The target is a type II bacterial toxin-antitoxin system ParE-like toxin domain-containing protein from the Patescibacteria group.

Target sequence: MNNISFTLEAHKAVKKDLKKIYPKAAKEIVNKVIPHILENPSIGLPLVGILKGYSKIEFHYQGVSYRIVYNIDREMKIVFIIAVGSREKIYERLMRRIS

Starting minibinder: DDLKNGLALLPFINEKGEPRLSLVLWSKKAVKKVEKVLEKNRGKVGEVVAPPEFFSEKDLEKVRKIAEKYNAEFLISP

Nothing here is measured: every structure and every effect on binding is a model's prediction.

Problem: The binder's strand residue L10 rests on target I50 and S99. Its terminal P78 lies against target L45, P46 and L47, with backbone hydrogen bonds to K56 and Y91. Does the L10Y+P78I variant lose predicted affinity?

Solution: Yes, a great deal, so the starting design remains the template for further replacements. The model cannot place this variant confidently. Either larger side chain might crowd the interface.

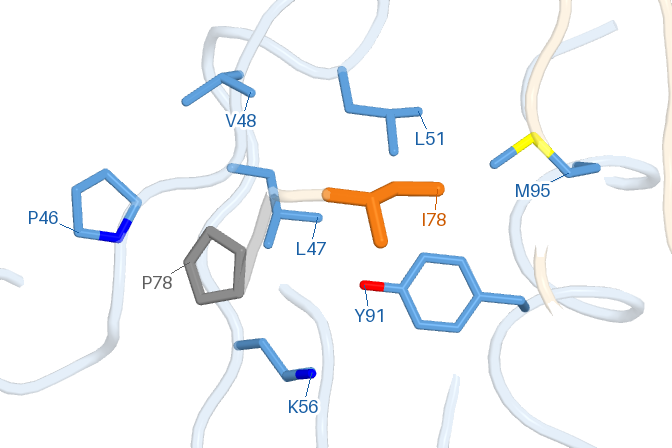
P78I laid onto the earlier pose near target P46, L47, K56 and Y91, with the old side chain gray, the new one orange and target residues blue. Here and below, any dashes link polar atoms that lie close in one sampled model; the text follows the consensus of the predictions, so the two can differ.

Problem: Would P78A alone, removing the binder's ring beside target L45, P46 and L47, be expected to bind less well than the template?

Solution: Yes, weaker binding is predicted, and the template stays. A78 only grazes target L45 and K56. Proline probably supplies both nonpolar surface and a backbone shape suited to this loop.

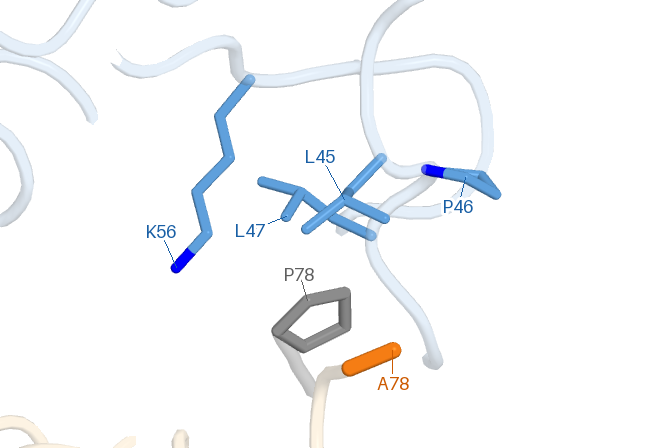
P78A beside target L45, P46, L47 and K56.

Problem: Binder loop residue F54 leans on target R87 and Y91. Does F54N reduce predicted binding?

Solution: No, predicted binding increases greatly, and this variant becomes the template. N54 gives up Y91 but stays against R87 and hydrogen-bonds to its backbone. A compact amide seems to suit this polar spot better than a ring.

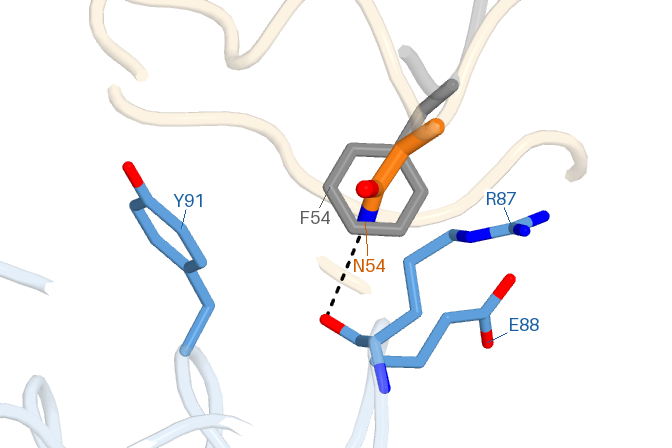
F54N beside target R87, E88 and Y91.

Problem: In the binder's loops, S27 brushes target E88, while E53 forms salt bridges with target K56 and R67, touches R87 and sits near the like-charged E58. Does predicted binding get worse or better with S27R+E53L?

Solution: Much worse, so neither is kept. R27 finds no lasting partner, and L53 merely skims R87. The lost salt bridges are the likeliest cause, though the replacements are not tried separately.

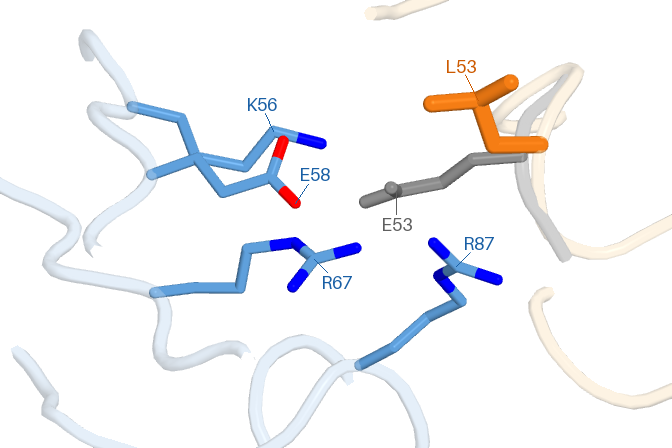
E53L among target K56, E58, R67 and R87.

Problem: Binder strand residue S22 sits against target I50. What is the verdict on S22I: tighter, looser or the same predicted binding?

Solution: Far looser, and the template stands. No reliable bound arrangement emerges. Pairing two isoleucines sounds attractive, but there may be room here only for a small side chain.

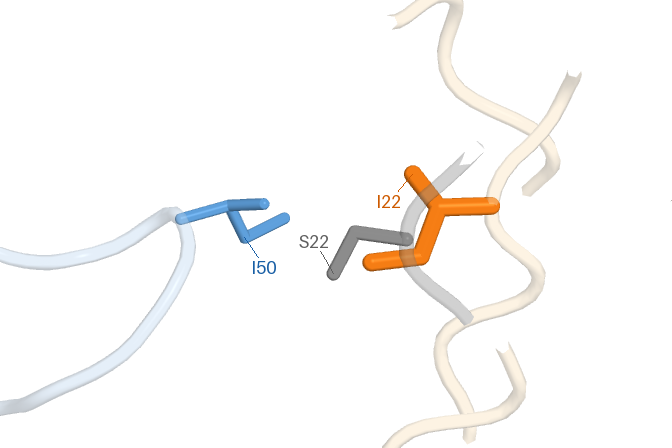
S22I beside target I50.

Problem: Binder N54 touches target R87 and hydrogen-bonds to its backbone. Does the N54D variant lose predicted affinity?

Solution: Yes, heavily, and N54 stays. D54 makes a salt bridge with R87 but loses the backbone bond. Aspartate is nearly the same size, yet cannot donate a side-chain hydrogen bond, which may matter more than attracting arginine.

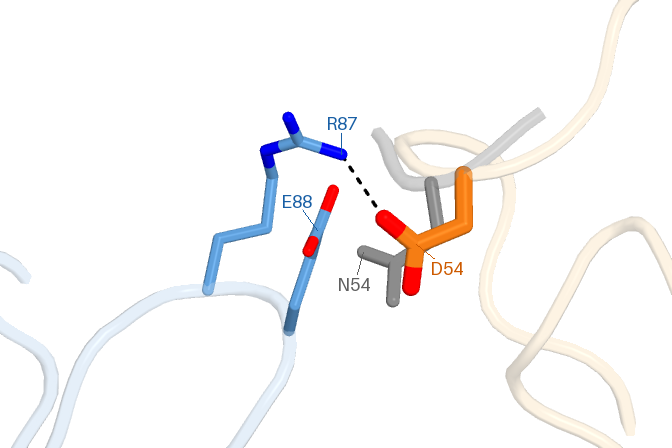
N54D beside target R87 and E88.

Problem: Binder L21, in a strand, and V34, in the first helix, have no stable target contact. S27 grazes target E88, and N54 bonds to target R87. Would L21F+S27G+V34A+N54F be expected to bind less well?

Solution: Yes, much weaker binding is predicted, and the variant is dropped. F21, G27 and A34 hold no target contact, while F54 again leans on R87 and Y91 without the hydrogen bond. Undoing F54N could explain the loss, although the others may disturb the fold.

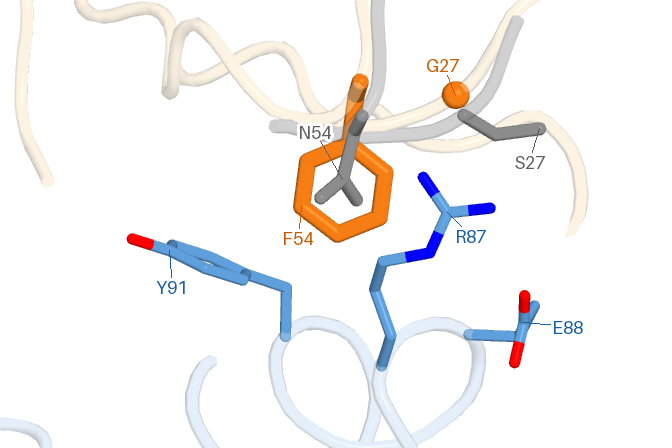
N54F and S27G near target R87, E88 and Y91.

Problem: Binder loop residue W26 covers target E88, Y91, E92 and M95. Does W26I reduce predicted binding?

Solution: Yes, sharply, so W26 remains. The model no longer settles on a complex. Isoleucine probably cannot span the stretch of target helix that the broad tryptophan ring covers.

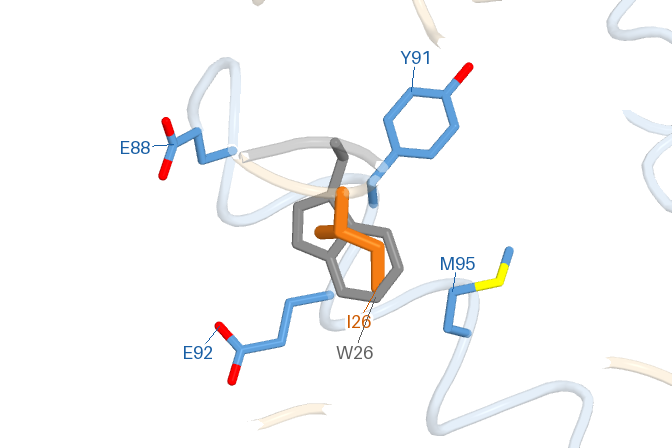
W26I laid onto the earlier pose near target E88, Y91, E92 and M95.

Problem: Binder loop residue L3 touches target R96. In the binder's strands, F12 meets target I50, E47 meets target G49 and hydrogen-bonds to the I50 backbone, and L75 brushes target V48 and G49. Is predicted binding worse or better with L3Q+F12L+E47R+L75A?

Solution: Much worse, and all are discarded. With no trustworthy placement, blame cannot be divided between the reduced nonpolar surface and the reversed charge.

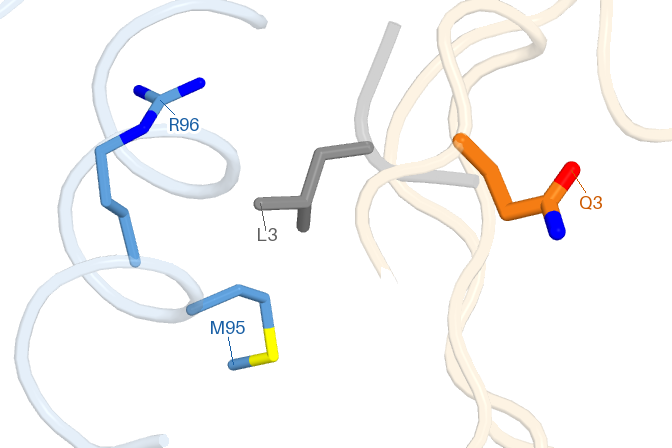
L3Q laid onto the earlier pose near target M95 and R96.

Problem: E47V alone changes the binder residue that meets target G49 and the I50 backbone. Is predicted binding tighter, looser or the same?

Solution: Far looser, so E47 stays. V47 makes no steady contact with the target. Glutamate's reach and ability to accept a backbone hydrogen bond are probably what count.

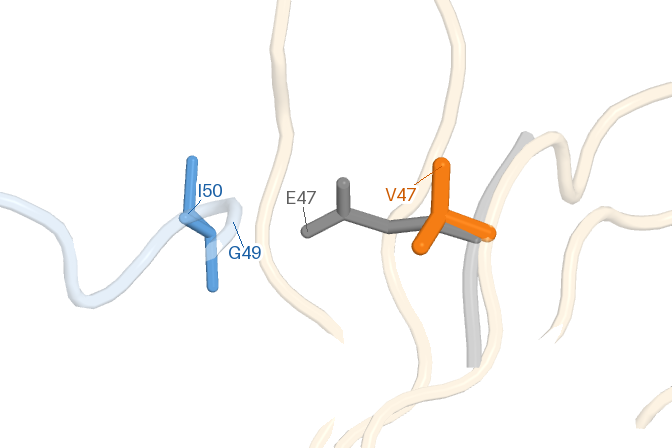
E47V beside target G49 and I50.

Problem: Binder strand residues A8 and P51 rest on target M95 and Y91, respectively. Does the A8K+P51F variant lose predicted affinity?

Solution: No, it gains predicted affinity and becomes the template. K8 keeps the M95 contact and adds a hydrogen bond to its backbone. F51 reaches target L47 and L51 as well as Y91, plausibly filling a hydrophobic hollow. Target Y91 now hydrogen-bonds to binder E53 instead of P78. Either replacement could be responsible.

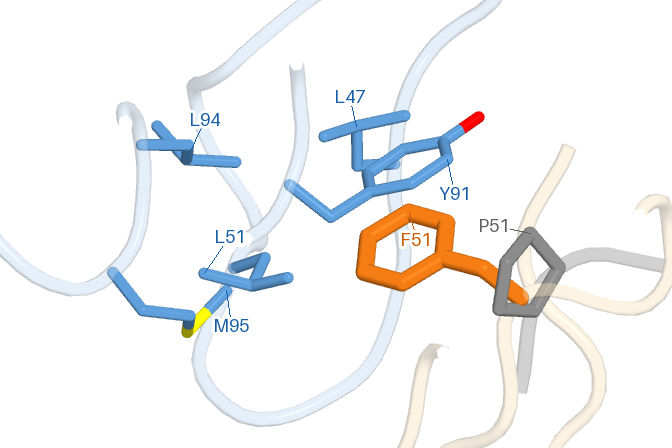
P51F among target L47, L51, Y91 and M95.

Problem: Binder strand residue E73 has no regular target partner. Would E73K be expected to bind less well?

Solution: No, comparable binding is predicted, and the template is unchanged. K73 also lacks a partner, which probably explains the tolerance. Elsewhere, binder K4 forms a salt bridge with target E92 but approaches the like-charged R96.

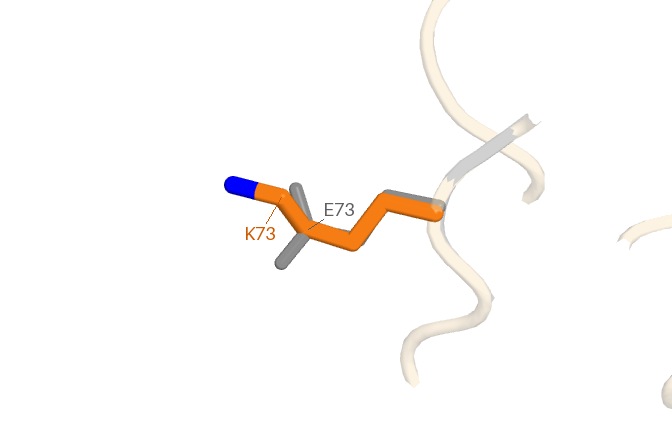
E73K, with no target residue close enough to draw.

Problem: Binder loop residue S56 makes no sustained target contact. Does S56D reduce predicted binding?

Solution: No, predicted binding holds, but without a gain the template keeps serine. D56 likewise stays clear of the target, so its charge apparently matters little.

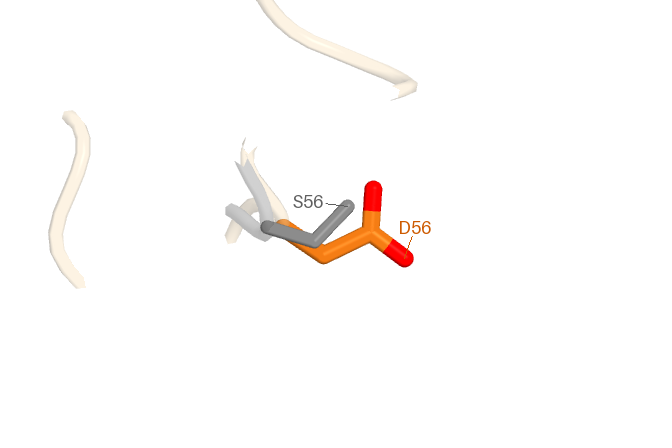
S56D, with no target residue near enough to show.

Problem: In the binder's loops, L3 now skims target E92 and M95, and K16 has no steady partner. In its strands, V49 brushes target V48 and G49, and I76 brushes V48. Does predicted binding get worse or better with L3M+K16N+V49I+I76P?

Solution: Better, and this becomes the template. M3 settles against target M95 and R96, and I49 against target V48, G49 and L51. N16 remains apart, and P76 still only grazes V48. Binder N54 gains contact with target Y91, while binder S77 trades its hydrogen bond to V48 for packing. Fuller contact at positions 3 and 49 may outweigh losses at binder F51 and L75, but no replacement is isolated.

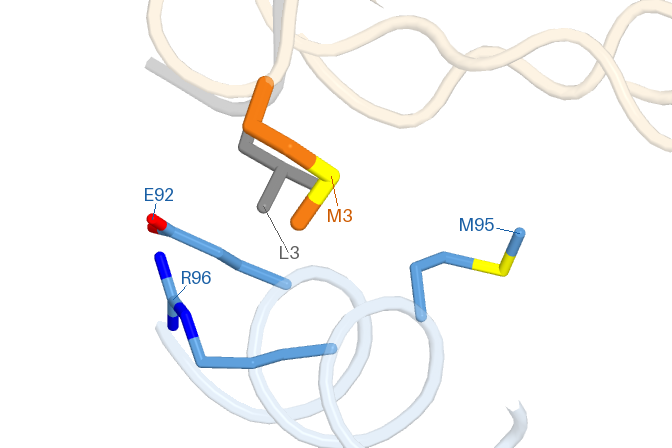
L3M beside target E92, M95 and R96.

Problem: Binder F51 now lies against target L51 and Y91. What is the verdict on F51I: tighter, looser or the same predicted binding?

Solution: Looser, so F51 stays. I51 keeps only Y91. Binder P78 recovers contacts, but K8 and L10 lose their packing on target M95, and N54 on target Y91. The ring seems to bridge a gap that isoleucine, like proline, does not.

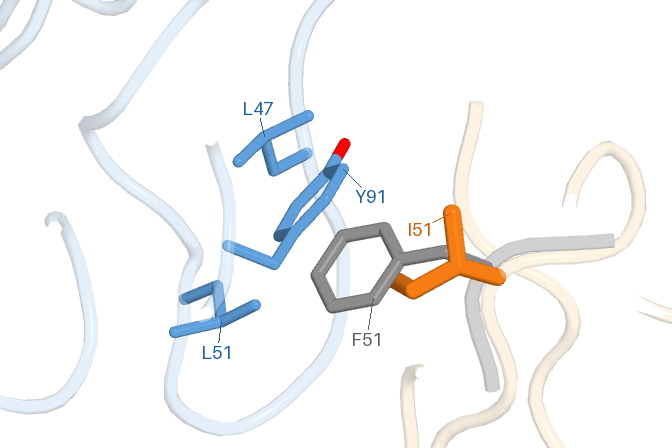
F51I near target L47, L51 and Y91.

Problem: Binder K8 hydrogen-bonds to target M95 and S99, and strand residue V24 touches M95. Binder E47 bonds to the target's I50 backbone, and N54 bonds to target R87 and touches Y91. Does the K8H+V24F+E47A+N54W variant lose predicted affinity?

Solution: Yes, severely, and it is set aside. Its position on the target is uncertain. Earlier losses at positions 47 and 54 make those replacements suspects, though the other two may contribute.

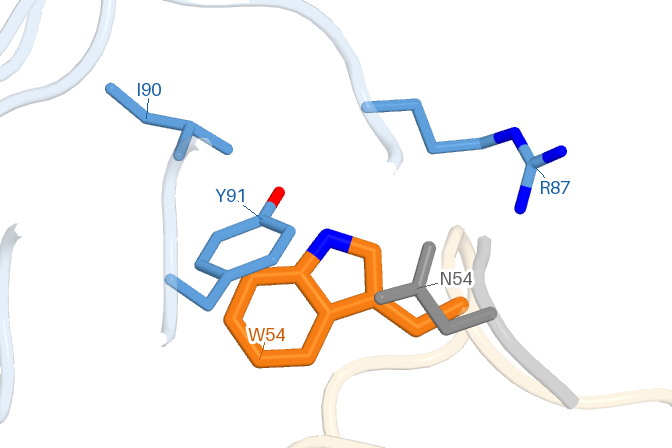
N54W laid onto the earlier pose near target R87, I90 and Y91.

Problem: Binder I49 meets target V48, G49 and L51, while P78 touches target L45 and bonds through its backbone to K56. Would I49T+P78Y be expected to bind less well?

Solution: Yes, far weaker binding is predicted, and the template stands. T49 loses its target contacts, Y78 keeps only the K56 bond, and binder S77 leaves target V48. Both replacements may loosen the hold on this nonpolar loop.

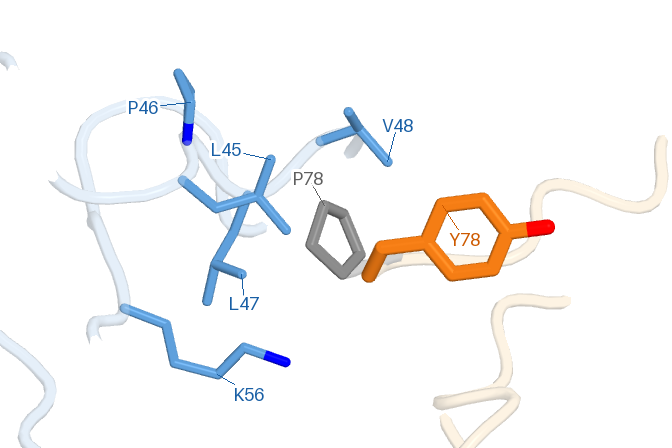
P78Y near target L45, P46, L47, V48 and K56.

The best design carries L3M+A8K+K16N+V49I+P51F+F54N+I76P. It has a confidently modelled interface and is predicted to bind far better than the start.

Final sequence: DDMKNGLKLLPFINENGEPRLSLVLWSKKAVKKVEKVLEKNRGKVGEVIAFPENFSEKDLEKVRKIAEKYNAEFLPSP

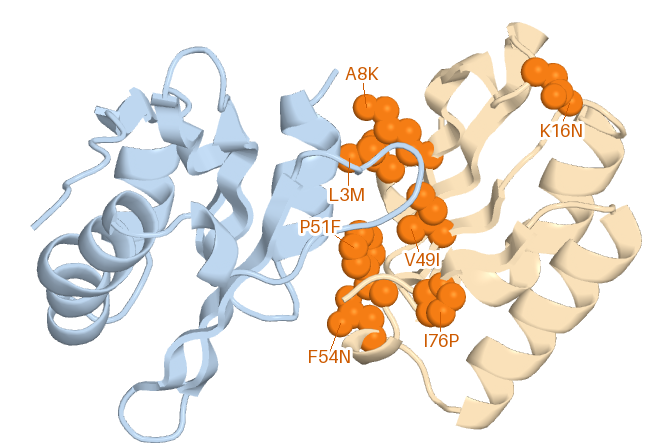
The final complex, with the target pale blue, the binder pale orange and side chains that differ from the start as orange spheres.

The predictions favor nonpolar cover for two target regions. On the helix bearing Y91 and M95, the binder uses a broad ring at W26 and another at F51, supported by M3, L10 and V24. On the loop from L45 to L51, it uses F12, I49, a small S22 and the terminal P78.

They also favor precisely placed polar groups: binder E47 for the target's I50 backbone, E53 for target K56 and R67, and a neutral N54 for target R87. The support for M3, I49, E53 and hydrogen-bonding K8 comes only from combined replacements.

The modelled results argue against bulk at binder position 22, smaller side chains at 26, 51 and 78, valine at 47, and a ring or acid at 54. Charge changes away from the interface, at binder positions 56 and 73, bring no predicted benefit.